# Single edits to a minibinder against a Eubacteriales DNA-binding protein

The target is a DNA-binding protein from Eubacteriales, possibly a single domain of it.

Target sequence: MQRIRTIDKAYDELKAKDPETAISRHLVRQMVKQGVVPSLPSGNKRLVDVDVLEERIRKIVTGGTIE

Starting binder sequence: GDDDDDESEIQNVLTQFLIALLKLHDKLEYLRKNGGDKKLFRKLRRLVRKYAKQFRKLRKKAKNSKRARRMYRAMRRFYRKLKRKLERLKKKLQ

In silico complex, binder last:
């Protein structure tokens, strides 16, 4: 199954995996708001594919290498 | 809001700069896959220079926060790789 989460839940999962992450909840929200991470509306919230979010974050950490 | 405005301001500034770098990455990927557009390449080069100035300002703002310094360092590595990608694309464009 796809890992589809609200923005806040997606951030909570990211933080749980890496408590020392420099990635903030605000960054995740802005990534979705500005279309860097695709999302779907669901009521008053937006749903994100966590695998896509993590791939974008990995590009930041690895410096954008396409491999 | 006056509570921790300094921390909130730094988070917003770092976030906007990081998102600009991700958008730059996407535009460089578009150029790599679709090729040939020297005008687009020059526009992206100008953006890199503009973002470099903004990036230098962020260094000063980030230096007093451990979390901000970590984000800054990750963004600096990402930016350097984007610059190298731009240079490689220059060689591919005629």
């Amino acid at each position: 199954m796809q890992r589809i989460r609200t923005i806040d839940k997606a951030y909570d999962e990211l933080k749980a995996k890496d408590p020392e992450t420099a990635i903030s909840r605000h960054l995740v929200r802005q990534m979705v708001k500005q279309g860097v991470v695709p999302s779907l509306p669901s009521g008053n919230k937006r749903l994100v594919d966590v695998d896509v979010l993590e791939e974008r974050i990995r590009k930041i950490v690895t410096g954008g290498t396409i491999e | 809001g006056d509570d921790d405005d300094d921390e909130s301001e730094i988070q917003n500034v770092l976030t906007q700069f990081l998102i600009a770098l991700l958008k730059l990455h996407d535009k460089l990927e578009y150029l790599r896959k679709n090729g040939g557009d020297k005008k687009l390449f020059r526009k992206l080069r100008r953006l890199v220079r503009k973002y470099a100035k903004q990036f230098r300002k962020l260094r000063k703002k980030a230096k007093n926060s451990k979390r901000a310094r970590r984000m800054y360092r990750a963004m600096r590595r990402f930016y350097r790789k984007l610059k190298r990608k731009l240079e490689r694309l220059k060689k591919k464009l005629q």

All structures and binding changes described here are computed predictions, not experimental observations.

## 1. M71L

The first candidate carries M71L, in binder helix 3. The starting design has no reliable docked structure, so the contacts of M71 are unknown. Predicted binding to the target is greatly enhanced, and this candidate becomes the current lead.

L71 lightly contacts target A22, I23 and I60. Leucine is about as large as methionine but branched and less flexible, which may help it settle against this nonpolar patch.

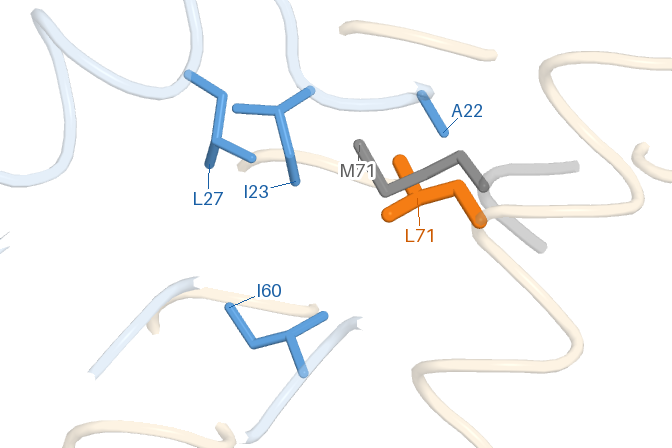
M71L beside target A22, I23, L27 and I60, with the old side chain in gray, the new one in orange and target residues in blue. Dashes in these pictures mark polar contacts in a single prediction; the discussion ignores those that don't recur across predictions.

## 2. N12H

In binder helix 1, N12 hydrogen-bonds to target H26. With N12H, the binder is likely on par with the current lead, and the edit is not kept.

H12 only grazes target H26. The hydrogen bond disappears at no evident cost, suggesting that it contributes little.

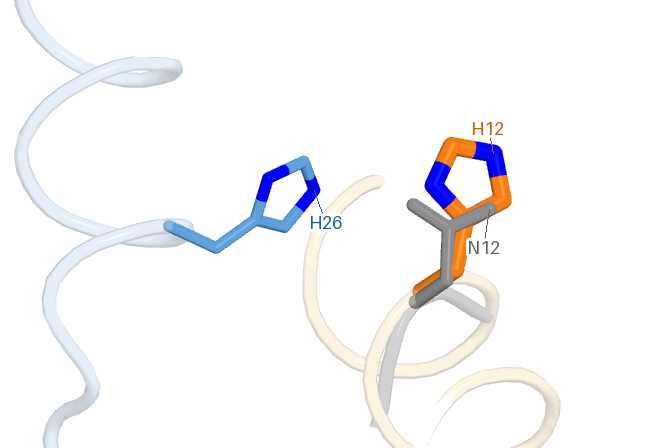
N12H next to target H26.

## 3. L18E

L18E replaces a helix 1 leucine that rests against target L27 and I60. The edit is predicted to render the binder far less potent at binding the target and is discarded.

The candidate has no dependable binding geometry. Burying a carboxylate against hydrocarbon side chains would strip it of water without supplying a polar partner, a probable cause of the loss.

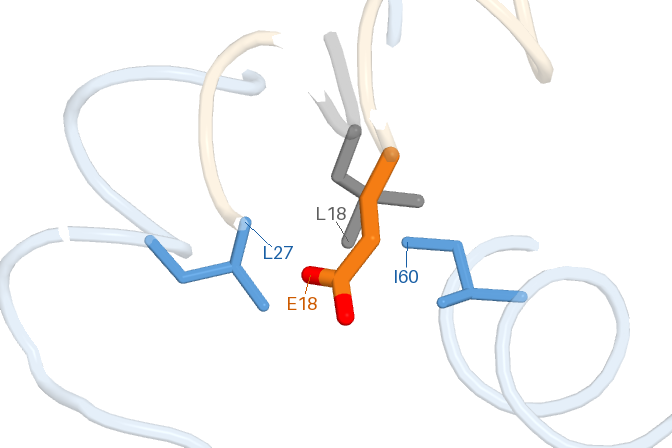
L18E with target L27 and I60.

## 4. L71W

L71W alters the binder leucine that lightly touches target A22, I23 and I60. Modelled binding is sharply diminished, so L71 stays.

No clear docking arrangement emerges. Since leucine fares better than both methionine and tryptophan, hydrophobicity alone seems insufficient here. The site probably needs a compact shape, and the indole ring may be too bulky.

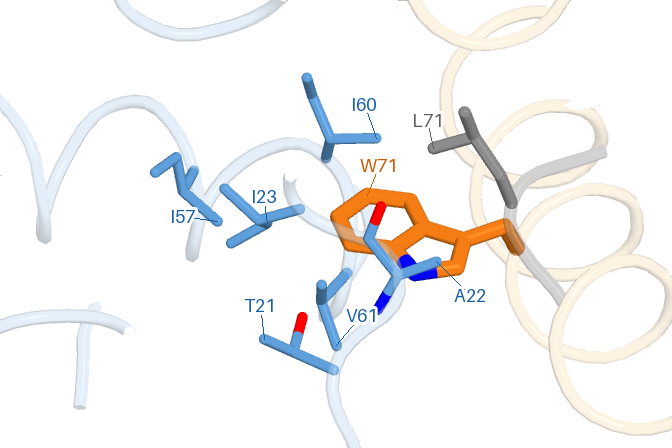
L71W among target T21, A22, I23, I57, I60 and V61.

## 5. K85A

K85, in binder helix 3, has no persistent contact with the target. K85A gives what is likely a better binder than the current lead and is carried forward.

A85 packs against target I66, and binder R67 gains contact with target S24. Exchanging a long, charged side chain for a methyl group may let the target loop bearing I66 lie closer to the helix.

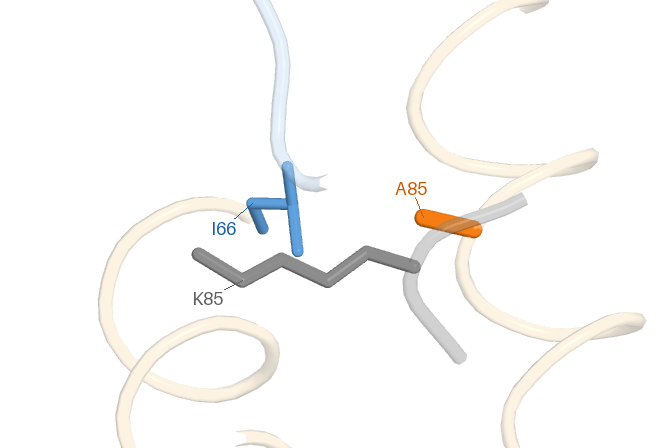
K85A and target I66.

## 6. L28V

L28V shortens a helix 1 side chain that also lies against target I66. It leaves the binder much less potent in the prediction and is dropped.

V28 still touches target I66, and binder A74 gains contact with target V61, so the contacts do not explain the loss. Valine may fill the space less well or, being β-branched, weaken the helix.

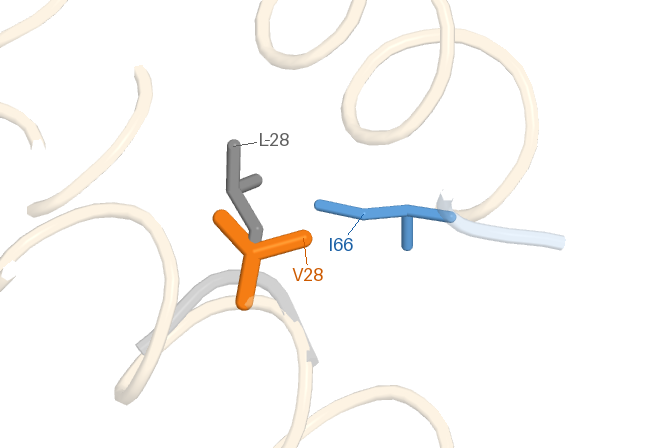
L28V alongside target I66.

## 7. E7A

The next candidate carries E7A, in the binder's acidic N-terminal loop, where E7 holds no lasting target contact. Computed binding falls steeply, and E7 is retained.

The variant cannot be placed on the target with confidence, and no lost contact accounts for this. The glutamate might supply longer-range attraction to basic target residues, or form transient hydrogen bonds.

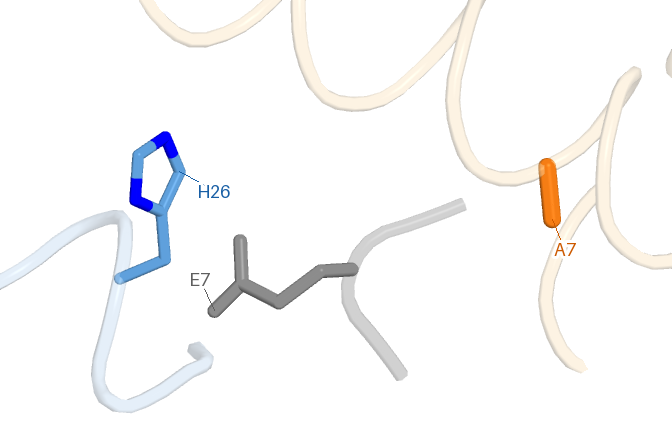
E7A near target H26, with the variant superimposed on the earlier design's pose.

## 8. R70T

R70, in binder helix 3, packs against target E20, forms a salt bridge with it and hydrogen-bonds to its backbone. R70T is expected to bind about as well as the current lead and is not adopted.

T70 lies against target A22 instead. Binder F78 gains contact with target G63, while binder R67 leaves target S24. The salt bridge appears dispensable, perhaps because water competes for it or because the new packing compensates.

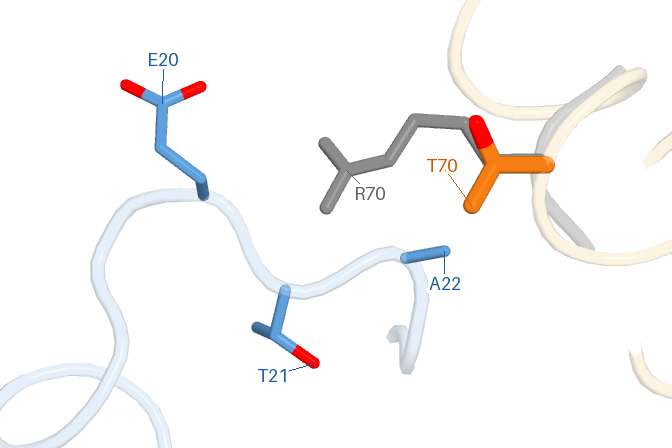
R70T with target E20, T21 and A22.

## 9. R32N

R32N changes a helix 1 arginine that lies along target I66 and E67. The edit makes the binder neither more nor less potent in the prediction, so R32 remains.

N32 keeps the contact with target I66 and hydrogen-bonds to the backbone of target E67. Binder H25, F78 and R88 gain contacts with target K59, G63 and the I66 backbone, respectively, while binder L22 loses target R56. This end of the target seems to accept either a long basic or a shorter neutral polar partner.

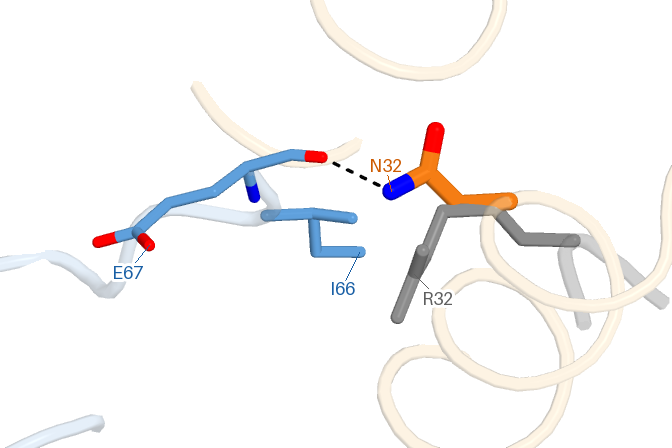
R32N beside target I66 and E67.

## 10. T15D

Here T15D is examined, at a helix 1 position that packs against target H26, L27 and Q30. Predicted binding is diminished, and the edit is set aside.

D15 hydrogen-bonds to target S24 and still touches H26 and L27, but no longer Q30. Among several nearby shifts, binder I19 gains contact with target L27, while binder Q16 and R67 lose their hydrogen bonds to target Q30 and Y11. The new bond probably fails to repay the cost of placing a charge against target L27.

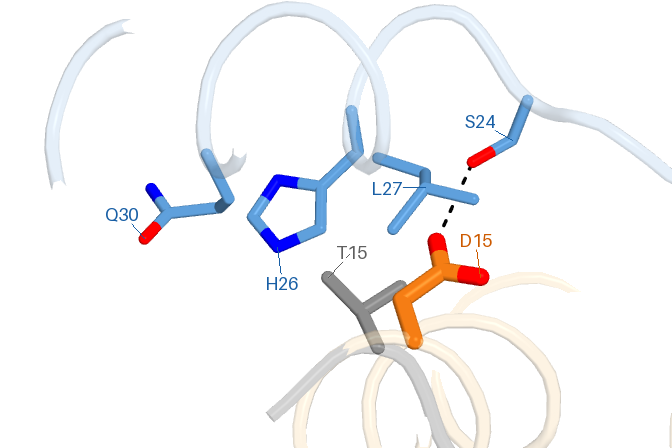
T15D among target S24, H26, L27 and Q30.

## 11. D4A

D4, in the binder's N-terminal loop, makes no consistent target contact in the current lead. The D4A candidate is likely a comparable binder and is not taken forward.

A4 is similarly unengaged, and binder R67 loses its contact with target S24. The neighbouring aspartates may make this one charge redundant.

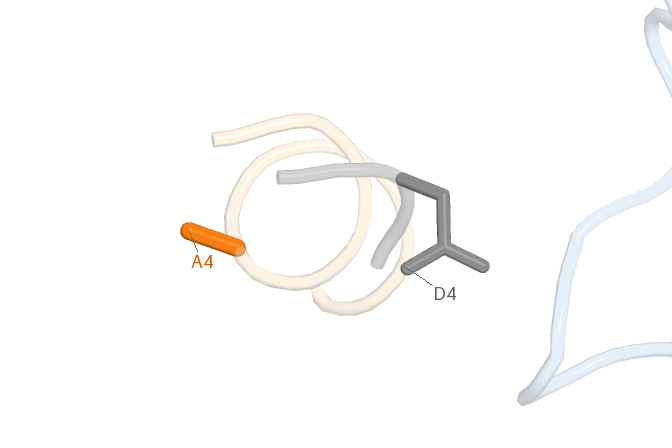
D4A, with the old binder superimposed on the new pose and no target residue close enough to be drawn.

## 12. D26S

D26S replaces the helix 1 aspartate that forms a salt bridge with target R56. The edit is predicted to make the binder far less potent, and D26 is kept.

The candidate lacks a well-defined bound arrangement. Serine is shorter and uncharged, so it cannot reproduce the ion pair. Unlike the salt bridge to target E20, this one may help hold the binder in register.

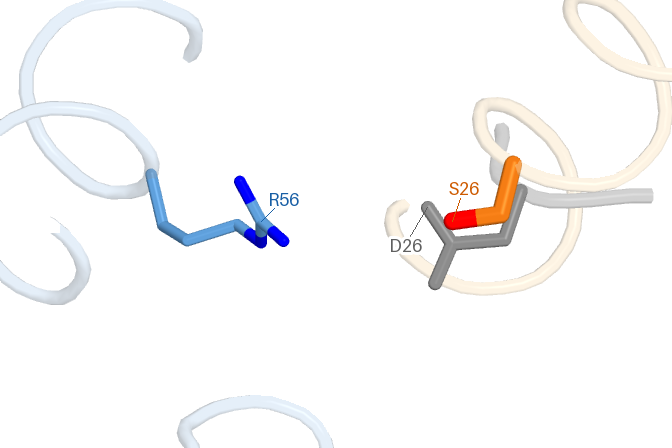
D26S opposite target R56.

## 13. H25F

H25F is made in binder helix 1, where the histidine contacts target I66. Computed binding to the target is strongly reduced, and the edit is rejected.

No trustworthy complex is obtained, leaving the cause uncertain. Phenylalanine is larger than histidine and lacks its hydrogen-bonding nitrogens, which may suit it poorly to a site bordered by target R56, K59 and loop backbone.

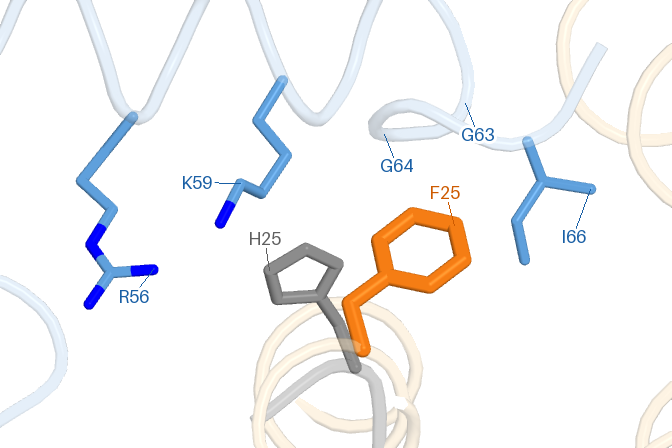
H25F with target R56, K59, G63, G64 and I66.

## 14. A74F

A74, in binder helix 3, only just reaches target I60. A74F yields what is likely a far better binder, and it becomes the current lead.

F74 packs against target A22, I60 and V61. The ring plausibly fills hydrophobic space that alanine leaves empty, one helical turn from binder L71. Helix 1 contacts also shift: binder I19 takes over target L27 from L18, binder L22 moves from target R56 to K59, and binder H25 gains K59. Binder R67 loses its hydrogen bond to target Y11.

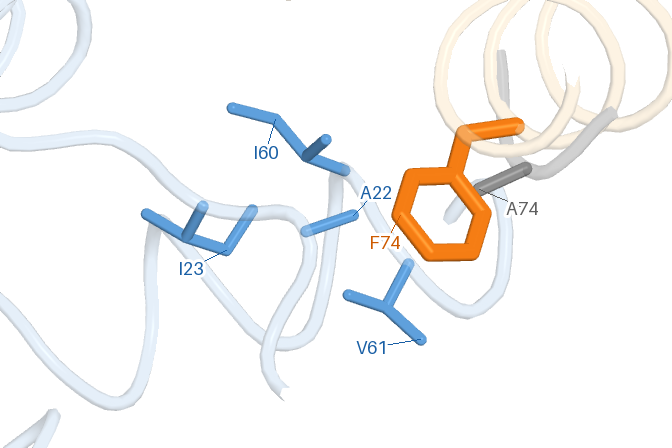
A74F among target A22, I23, I60 and V61.

## 15. Q11D

Q11D introduces a negative charge at a helix 1 position with no stable target contact. The binder's modelled potency is essentially unchanged, and the edit is not retained.

D11 also stays clear of the target, which probably explains the tolerance. A close approach of like charges, binder R67 and target K15, disappears without evident benefit.

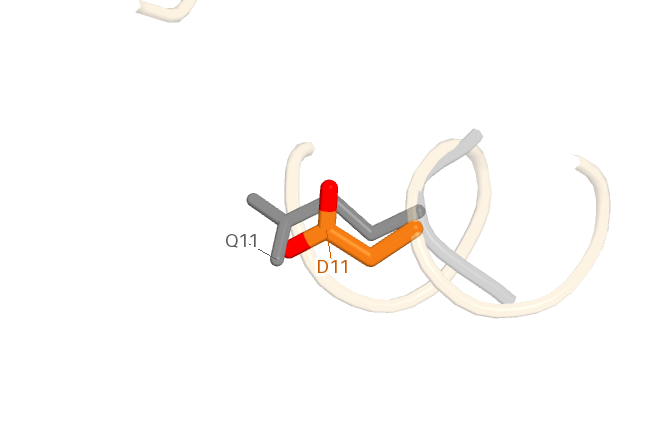
Q11D, with no target residue near enough to be drawn.

## 16. N12H

N12H is examined again, now in the lead carrying A85 and F74, where binder N12 still hydrogen-bonds to target H26. Predicted binding is effectively unaffected, so N12 stays.

This time H12 preserves the hydrogen bond. Binder F78 gains contact with target K59, and binder R77 loses its bond to the backbone of target V61. The similar outcome with and without a bond to target H26 suggests that this interaction is secondary.

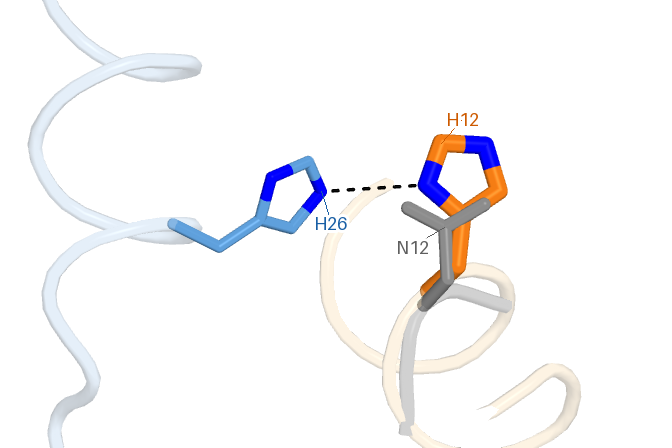
N12H and target H26.

## 17. K92M

K92, near the end of binder helix 3, brushes target E67. K92M produces what is likely a much poorer binder than the current lead and is discarded.

M92 has no sustained target contact. Far from the edit, binder Q16, I19 and L22 lose their contacts with target Q30, L27 and K59, respectively, while binder L18 regains target L27. Lost attraction to the acidic end of the target may contribute, but so light a contact does not readily explain so large a change.

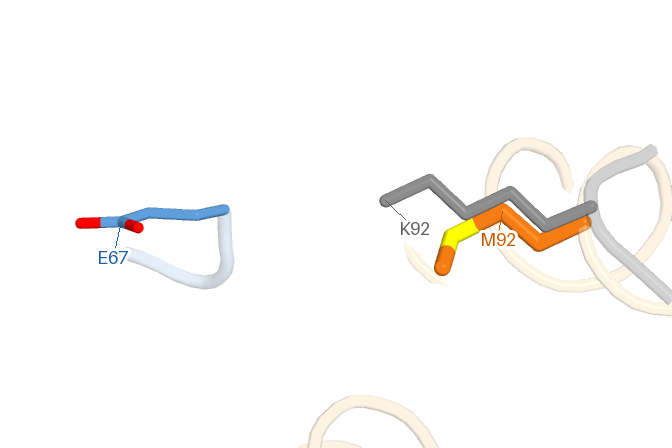
K92M near target E67.

## The final design and what the target favors

The best design overall carries M71L + A74F + K85A. It has a confidently modelled interface and is predicted to bind far better than the starting design.

Final binder sequence: GDDDDDESEIQNVLTQFLIALLKLHDKLEYLRKNGGDKKLFRKLRRLVRKYAKQFRKLRKKAKNSKRARRLYRFMRRFYRKLKRALERLKKKLQ

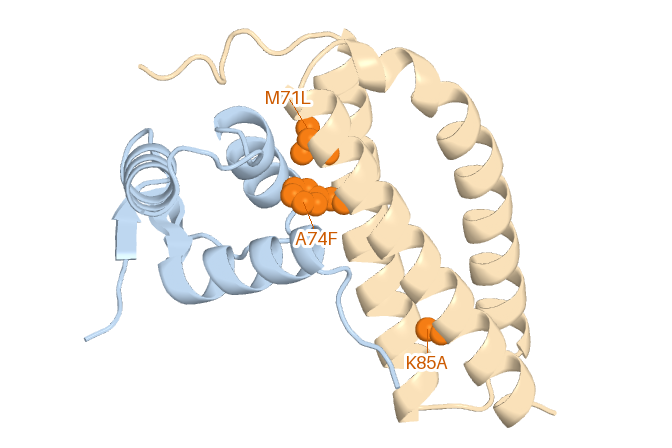
The whole final complex, with the target in pale blue, the binder in pale orange and side chains that differ from the start as orange spheres.

The predictions favor well-fitted nonpolar side chains against the target surface formed by A22, L27, V36, I60 and V61. Binder helix 3 does best with a compact leucine at 71 and a phenylalanine at 74, next to F78. Helix 1 contributes L18 and an uncharged T15, along with I19 and L22, which were not varied. Around target I66, the preferred binder residues are a small alanine at 85, leucine rather than valine at 28, and histidine rather than phenylalanine at 25.

Among charged binder residues, the predictions favor keeping D26 opposite target R56, as well as E7 and K92, whose roles are less clear. E7 does hydrogen-bond to target S24 in the final model. Binder positions 4, 11, 12, 32 and 70 tolerate the substitutions tried, although D4 engages the target in the final model and was tested only earlier.

The changes to avoid, on these predictions, are acidic side chains at binder positions 15 and 18, excess bulk at 25 and 71, a shorter branched residue at 28, and removal of the charges at 7, 26 and 92.